# Nanobody substitutions against a DUF357 domain-containing protein

The target is a DUF357 domain-containing protein: MNQRERIEKDLTMFEERLEKIDLSRASKIVFIAVAMAKQYHSDAKYYLEKKDYFTAFGCINYAHGLLDAHLKIKNKKEKKKKG

The starting nanobody, numbered sequentially rather than by an antibody scheme: EVQLVESGGGLVQPGGSLRLSCAASGRTDEIRNMAWFRQAPGQEREFVAGILLVVGLTLYADSVRGRFTNSRDNSKNTLYLQMNSLRAEDTAVYYCAAQLRGGRIDLEDPEAYAYWGQGTLVTVSS

This is the structural model for those sequences.
């Protein structure tokens, strides 16, 4: 998988992950973090089109990181059975 | 290059309203977010309101929340600041600023902004 295809996969994965997030009851902090992630996803698409793969990859990874941090904390609280 | 031009400043009585405009031109596709800052004499620039352009998220300084509204005309690359219930402490030069895509989002930090307008004066006085 070349750099462009790898970034395109990460862009698509972000969109799929975003569709599964219910923001109607999200805290203000979560709502802002998801909004920031969406903005970075847009930046990644912008730089992919310009063939700046380094910047595009950085942006889309940061976007996923914002989603990961919130989702991993939520999942840890909901499914944690040991300390 | 991006150019930002503010307009709409003036003299208004306490409790009055003004609407500021910031017209963006040039390579506006590079802009990720825009903000209003203000500077009173002898003070540092302070964040007033900012907007992430793609998602439309607007954040406000606590001192203006509920009184000021940020909005954008997508067709004209223009940012507006509707200022209601104005107070003497709102007297300042108001600056429009733009941050480029790709960098870390920091709406409230003036050092994060690459482009600045020349400012428009708002005076709130009896």
């Amino acid at each position: 998988m070349n750099q462009r295809e790898r970034i395109e996969k990460d862009l698509t994965m972000f969109e799929e992950r975003l569709e599964k997030i219910d923001l109607s009851r999200a805290s203000k902090i979560v709502f802002i973090a998801v909004a920031m992630a969406k903005q970075y996803h847009s930046d990644a698409k912008y730089y992919l089109e310009k063939k700046d793969y380094f910047t595009a990859f950085g942006c889309i990874n940061y976007a996923h990181g914002l989603l990961d941090a919130h989702l991993k904390i939520k999942n840890k609280k909901e499914k944690k059975k040991k300390g | 290059e991006v150019q930002l031009v503010e307009s709409g400043g003036g003299l208004v009585q306490p409790g009055g309203s003004l609407r500021l405009s910031c017209a963006a031109s040039g390579r506006t596709d590079e802009i990720r977010n825009m903000a209003w800052f203000r500077q009173a004499p002898g003070q540092e620039r302070e964040f007033v309101a900012g907007i992430l352009l793609v998602v439309g998220l607007t954040l406000y300084a606590d001192s203006v929340r509920g009184r000021f509204t940020n909005s954008r005309d997508n067709s004209k690359n223009t940012l507006y600041l509707q200022m209601n219930s104005l107070r003497a402490e709102d007297t300042a030069v108001y600056y429009c600023a733009a941050q480029l895509r790709g960098g870390r989002i920091d709406l409230e930090d003036p050092e994060a902004y690459a482009y600045w307008g020349q400012g428009t004066l708002v005076t709130v006085s009896s």

All structures and binding effects described here are computed, and none has been measured.

## CDR3 and its neighbouring loops

Problem: Is a gain, a loss or no change in binding predicted from Gly103Thr?

Solution: Essentially no change. Gly103 in CDR3 makes a backbone hydrogen bond to the target's Tyr40, and threonine keeps it, so the contact seems not to depend on the side chain. The starting design is retained.

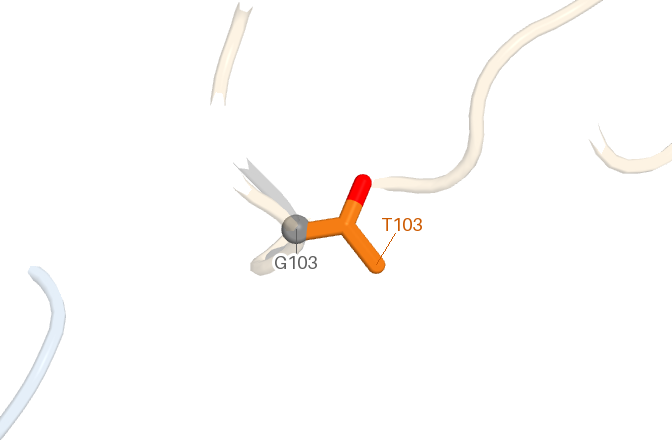
Gly103Thr, with the old residue gray and the new one orange; target residues are blue in close-ups, but none is near enough to appear here. In every panel, a dashed line is a polar contact in that particular model; the text counts only contacts that most of the models share.

Problem: Would Arg32Glu with Val55Tyr leave the nanobody binding any differently?

Solution: Yes, far more weakly, by prediction. Arg32 in CDR1 lies against the target's Gln39 and forms a salt bridge with its Asp43, while Val55 in CDR2 touches its Ala35 and Lys38. The variant cannot be placed reliably on the target. Repulsion between acids or crowding by tyrosine could be responsible.

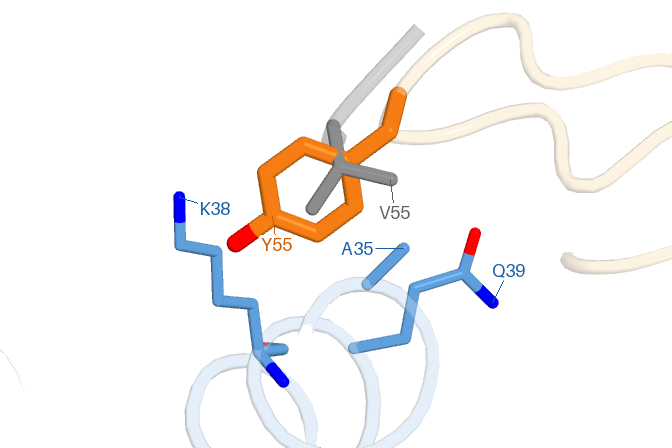
Val55Tyr beside the target's Ala35, Lys38 and Gln39.

Problem: With Arg32Gly and Gly102Ser, would the binder hold the target more firmly?

Solution: Yes, a firmer hold is predicted, and this becomes the best design so far. Position 32 trades its salt bridge and packing for a backbone hydrogen bond to the target's Gln39. Position 102 shifts its backbone bond from the target's Asp43 to Tyr47 and rests against that ring. Elsewhere, binder Arg104 meets the target's Tyr62. Neither substitution can be credited alone, but the salt bridge from position 32 appears dispensable.

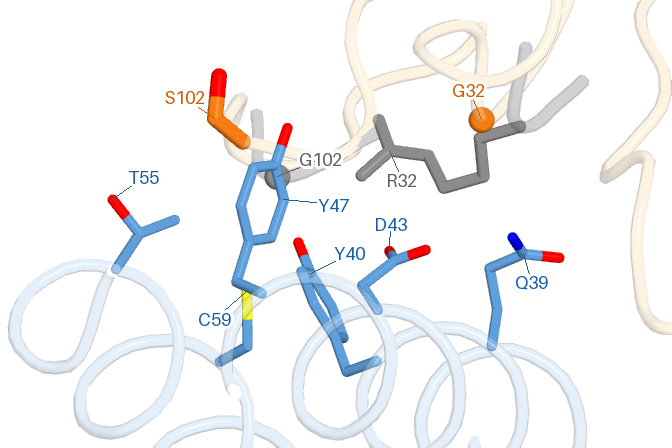
Arg32Gly and Gly102Ser with target residues including Gln39, Asp43 and Tyr47.

Problem: Describe how the Arg101Ser variant binds compared with the best design so far.

Solution: It is predicted to bind far more weakly. Arg101 forms a salt bridge with the target's Asp43, hydrogen-bonds to its Ser42 and lies against its Tyr46 and Tyr47. Serine has neither the charge nor the reach, which probably explains why no dependable bound arrangement emerges.

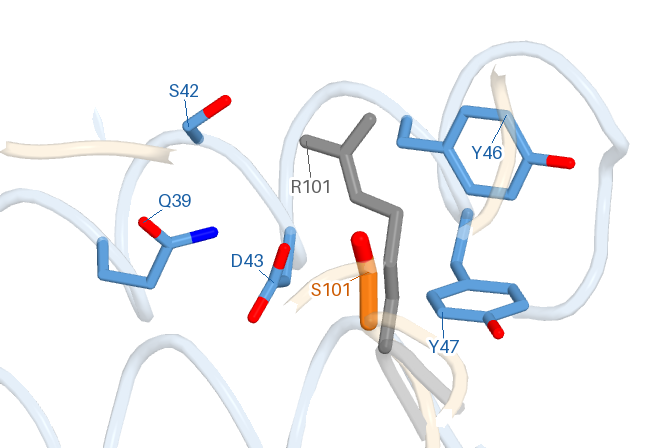
Arg101Ser, laid onto the earlier design's pose, near the target's Ser42, Asp43, Tyr46 and Tyr47.

Problem: Is complex formation favoured or disfavoured by Val54Ala with Ile105Thr?

Solution: Disfavoured, in the prediction. Ala54 keeps valine's contacts with the target's Gln39 but no longer reaches its Ser42. Ile105 nestles among the target's Met36, Gln39 and Tyr40, whereas threonine offers only a hydrogen bond to that tyrosine. Lost packing is a plausible cause, though this pair cannot show which position matters.

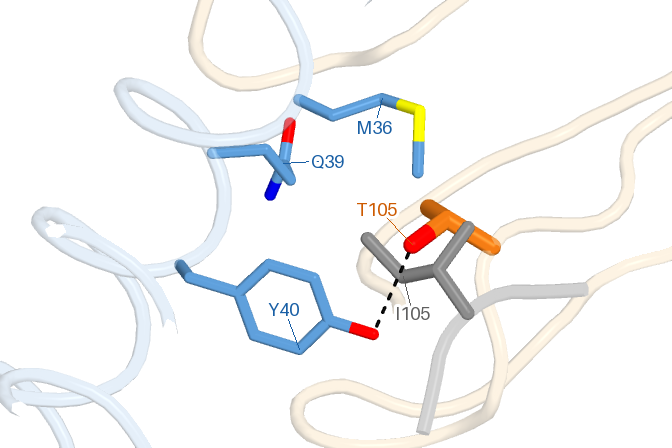
Ile105Thr beside the target's Met36, Gln39 and Tyr40.

Problem: Would you expect Ser102Val to destabilise the complex?

Solution: Yes, a large destabilisation is predicted. Valine preserves serine's contacts with the target's Tyr47 and also touches its Thr55, while binder Arg104 leaves the target's Tyr62. These modest changes do not explain so large a loss. Perhaps a branched side chain strains this part of the loop.

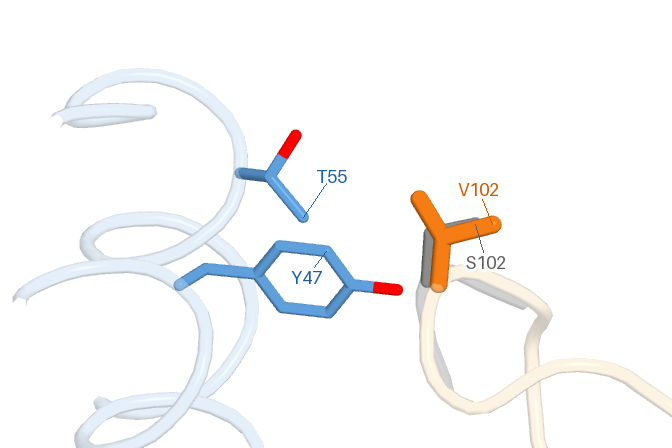
Ser102Val with the target's Tyr47 and Thr55.

## Side chains along the target helix

Problem: Gain, loss or no change from Val55Leu?

Solution: A large predicted loss. Val55 fits against the target's Ala35, Lys38 and Gln39, with a backbone hydrogen bond to the last. With leucine, the binder's placement becomes uncertain. Both residues are hydrophobic, so the likely problem is leucine's extra length or different branching.

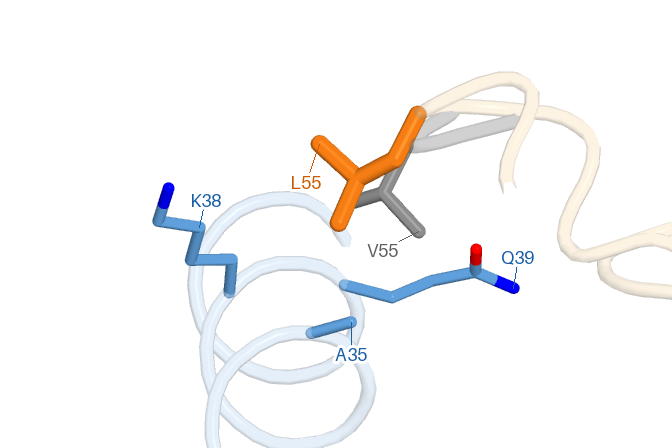
Val55Leu next to the target's Ala35, Lys38 and Gln39.

Problem: Would Ile105Thr alone leave the nanobody binding differently from the best design so far?

Solution: Yes, it is expected to bind more weakly. Threonine still touches and hydrogen-bonds to the target's Tyr40, but gives up isoleucine's packing against its Met36 and Gln39. A small polar residue seems a poor partner for the methionine. This substitution could account for the earlier loss alongside Val54Ala.

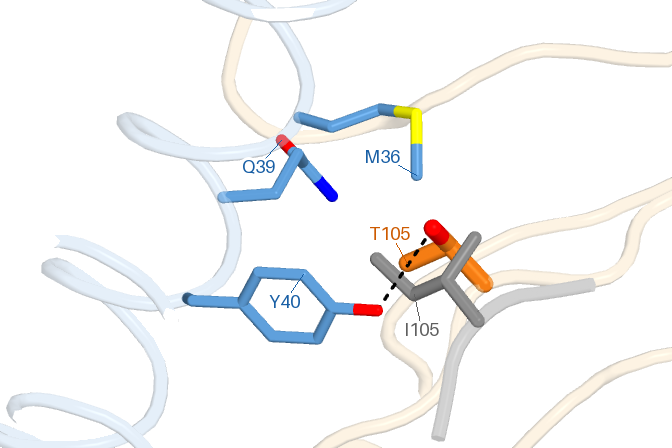
Ile105Thr alone, with the target's Met36, Gln39 and Tyr40.

Problem: Would a binder carrying Gly32His and Arg101Trp hold on more firmly?

Solution: No, its computed hold is far weaker. Gly32 has a backbone bond to the target's Gln39, and Arg101 pairs with its Asp43, but the variant yields no convincing complex. Tryptophan cannot replace the salt bridge, and histidine may add crowding where glycine fitted.

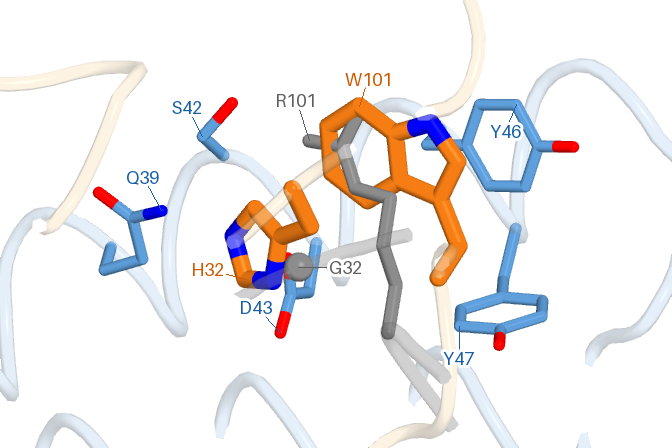
Gly32His and Arg101Trp among the target's Gln39, Ser42, Asp43, Tyr46 and Tyr47.

Problem: Describe how the variant with Leu57Ile and Arg104Lys binds.

Solution: It is modelled as binding more weakly than the best design so far. Position 57 keeps the target's Phe31 and Ala35 but loses its Ile32. Arg104 rests on the target's Tyr62, whereas lysine only grazes its Tyr40. Binder Leu52 and Val55 also lose some packing. Both substitutions conserve chemistry while altering shape, and either could contribute.

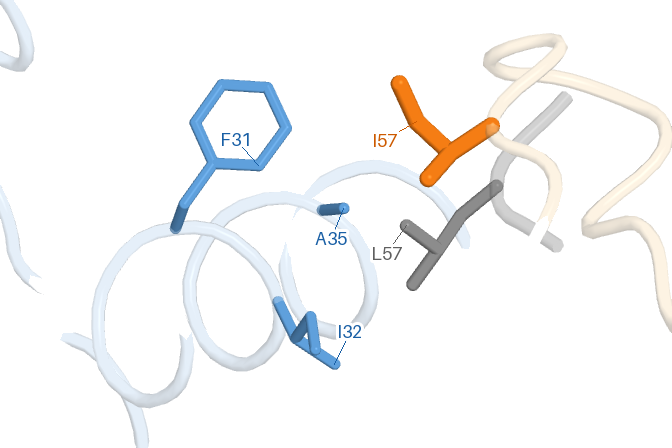
Leu57Ile beside the target's Phe31, Ile32 and Ala35.

Problem: Does Ile105Val favour or disfavour complex formation?

Solution: It is predicted to disfavour it. Valine retains the contacts with the target's Met36 and Tyr40 but falls short of its Gln39, and binder Arg104 loses the target's Tyr62. Since valine and threonine both fare worse, isoleucine's length seems to matter, and being hydrophobic is not enough.

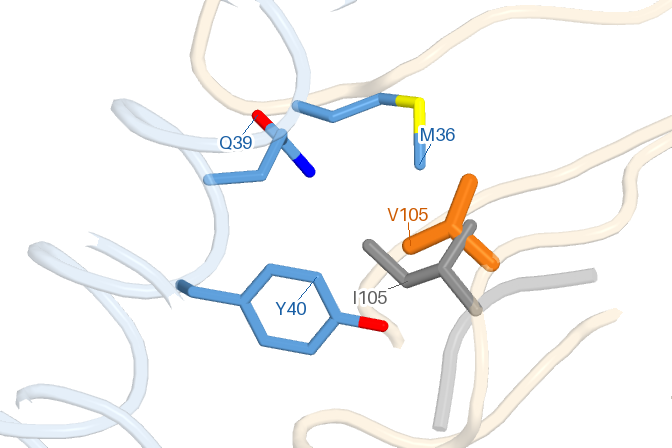
Ile105Val with the target's Met36, Gln39 and Tyr40.

## The CDR1 edge and the CDR2 patch

Problem: Would you expect Asp29Gly to destabilise the complex?

Solution: Yes, the modelled complex is less stable. Asp29 hydrogen-bonds to the target's Tyr46 and leans against it, while glycine scarcely reaches it. Removing those contacts is the simplest explanation, though a more flexible loop may add to the cost.

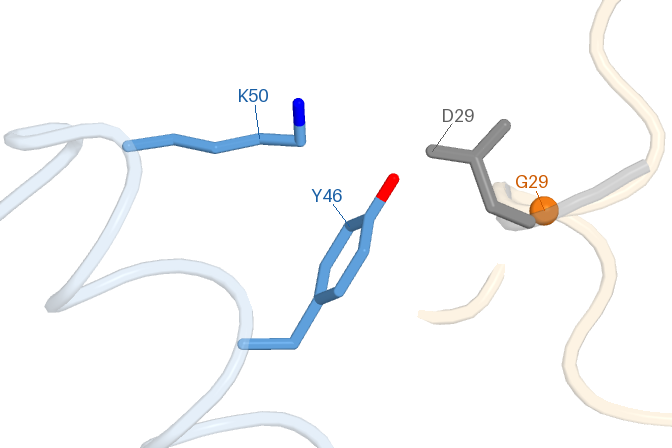
Asp29Gly near the target's Tyr46 and Lys50.

Problem: Gain, loss or no change from Leu53Ile with Leu57Phe?

Solution: No real change is predicted, and the pair is not carried forward. Either residue at position 53 only brushes the target's Gln39. Phe57 keeps leucine's contacts with the target's Ile32 and Ala35 but loses its Phe31, suggesting that this patch accepts more than one hydrophobic shape.

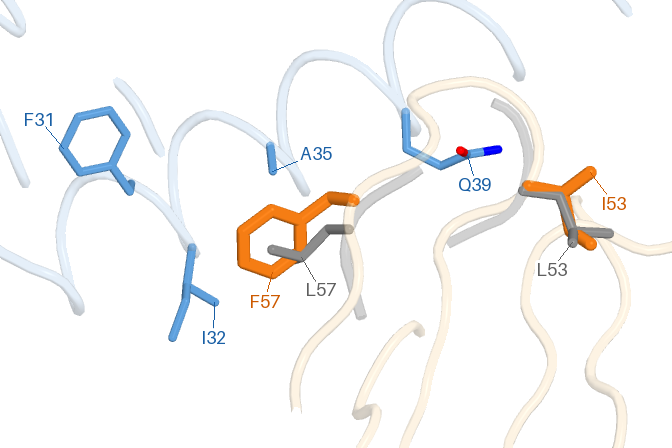
Leu53Ile and Leu57Phe with the target's Phe31, Ile32, Ala35 and Gln39.

Problem: Would Leu52Ile with Leu57Ile leave the nanobody binding any differently?

Solution: No, predicted binding is about the same, so neither is kept. Ile52 adds the target's Ala35 to leucine's contacts with Met36 and Gln39, while Ile57 withdraws to touch only the target's Phe31. The gain may offset the loss. Leu57Ile is tolerated here, hinting that Arg104Lys contributed to the earlier decline, without proving it.

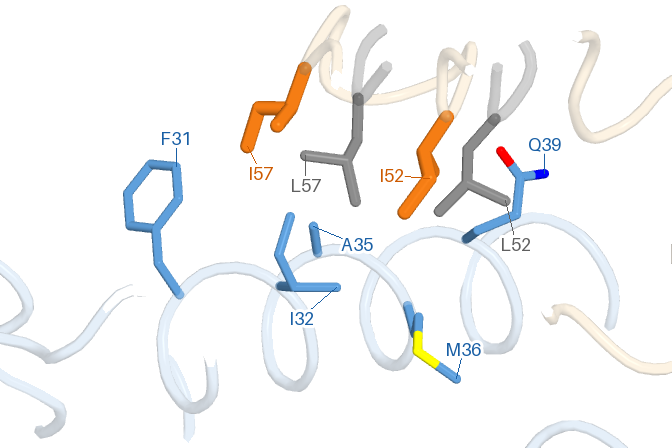
Leu52Ile and Leu57Ile beside the target's Phe31, Ile32, Ala35, Met36 and Gln39.

Problem: With Asp29Tyr, would the binder grip the target more firmly?

Solution: No, a far looser grip is predicted. Aspartate's hydrogen bond and packing with the target's Tyr46 give way to a complex too uncertain to interpret. Glycine and tyrosine both do worse here, which suggests a preference for a compact acidic hydrogen-bond acceptor, with bulk perhaps bringing a further penalty.

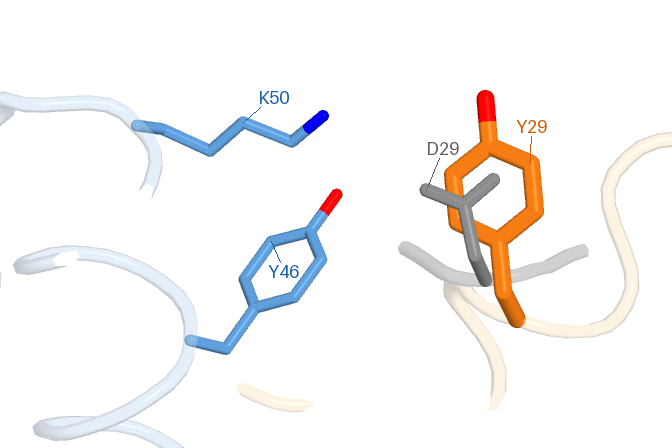
Asp29Tyr near the target's Tyr46 and Lys50.

Problem: Describe how the variant with Leu52Pro and Val55Asp binds.

Solution: Its predicted binding is far weaker than that of the best design so far. Leu52 covers the target's Met36 and Gln39, and Val55 its Ala35, Lys38 and Gln39, but the variant finds no well-defined position. Proline may distort CDR2, and burying aspartate against a largely nonpolar surface is likely costly, even near a lysine.

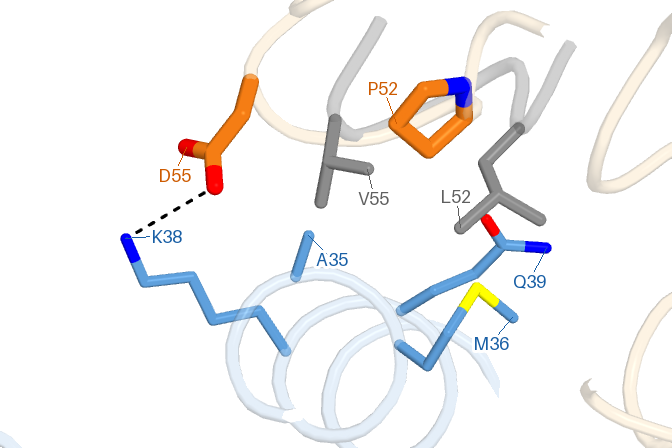
Leu52Pro and Val55Asp with the target's Ala35, Met36, Lys38 and Gln39.

Problem: Is complex formation favoured or disfavoured by Leu52Arg with Leu59Ser?

Solution: Strongly disfavoured, as computed. Leu52 lies against the target's Met36 and Gln39, and Leu59 against its Ile32. With a charged and a small polar residue in their places, no trustworthy complex results. Loss of hydrophobic contact at either site, or both, is the probable cause.

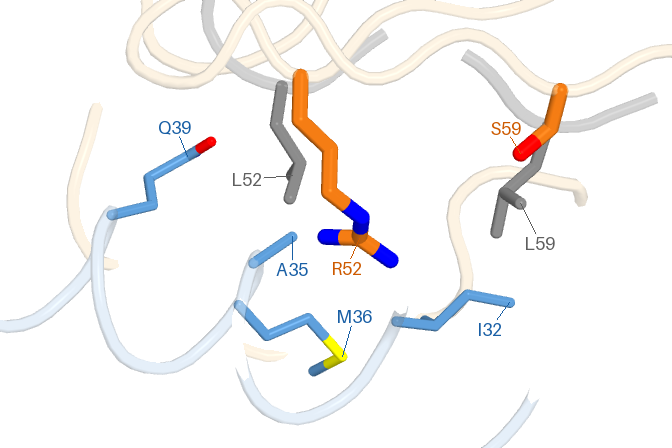
Leu52Arg and Leu59Ser beside the target's Ile32, Ala35, Met36 and Gln39.

## Loop backbones near the target's Gln39 and Asp43

Problem: Would you expect Val54Ala alone to destabilise the complex?

Solution: No, it is predicted to stabilise it, and the variant becomes the best design so far. Alanine gives up valine's packing against the target's Gln39 and Ser42 but keeps the backbone bond to that glutamine, and binder Leu53 gains one too. In CDR3, backbone bonds shift: Arg101 now makes one to the target's Tyr47 instead of Ser42, and Ser102 to its Asp43 instead of Tyr47. The smaller side chain may let the loops settle better. The earlier paired loss therefore points to Ile105Thr.

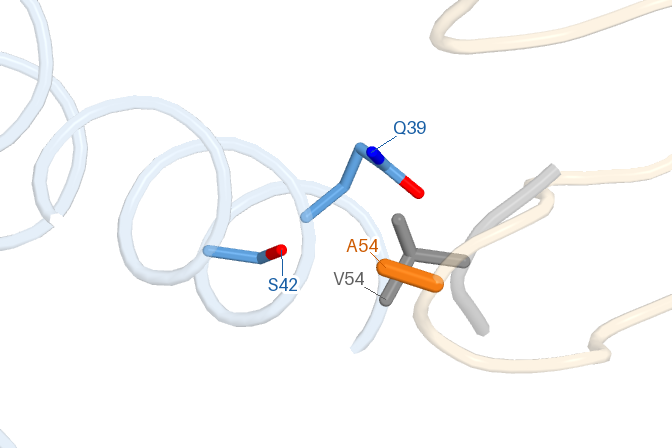
Val54Ala next to the target's Gln39 and Ser42.

Problem: Gain, loss or no change from Ser102Gly with Glu111Ser?

Solution: A predicted gain, and both are kept. Restoring Gly102 removes serine's packing against the target's Tyr47 but preserves the backbone bond to its Asp43. Position 111 makes no lasting target contact with either residue. Elsewhere, binder Asp29 gains a salt bridge to the target's Lys50. That bridge or a more relaxed loop may help, but the two substitutions cannot be separated.

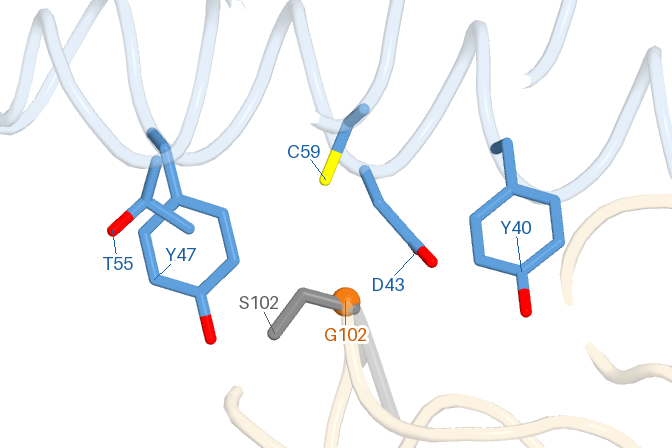
Ser102Gly with target residues including Tyr40, Asp43 and Tyr47.

## The interface as a whole

This last variant is the best overall, and is predicted to bind far better than the starting nanobody. It differs from the start by Arg32Gly, Val54Ala and Glu111Ser, position 102 having returned to glycine.

Final sequence: EVQLVESGGGLVQPGGSLRLSCAASGRTDEIGNMAWFRQAPGQEREFVAGILLAVGLTLYADSVRGRFTNSRDNSKNTLYLQMNSLRAEDTAVYYCAAQLRGGRIDLEDPSAYAYWGQGTLVTVSS

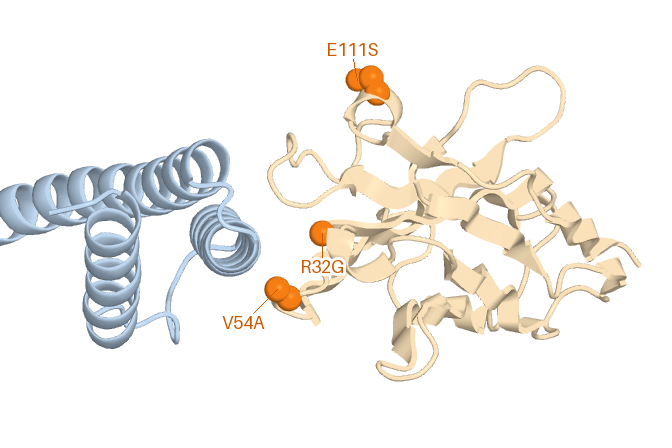
The whole final complex, with the target pale blue, the binder pale orange and the side chains that differ from the start as orange spheres.

The predictions favour a binder that matches both the polar and the hydrophobic stretches of the target helix. On the polar stretch, they favour long, positive Arg101 against the target's Asp43 and nearby tyrosines, and compact, acidic Asp29 beside its Tyr46 and Lys50. From the target's Phe31 to Tyr40, they favour nonpolar side chains of suitable size: isoleucine at binder position 105, valine at 55, and leucine or a similar residue at 52 and 57.

Small residues at binder positions 32, 54 and 102 accompany the strongest predicted binding, with the loops making backbone hydrogen bonds to the target's Gln39, Tyr40 and Asp43. Of these, only alanine at 54 shows a benefit in isolation. The predictions argue against replacing Arg101 or Asp29, shortening Ile105, enlarging Val55, placing valine at 102, or bringing charge or proline into the hydrophobic face of CDR2.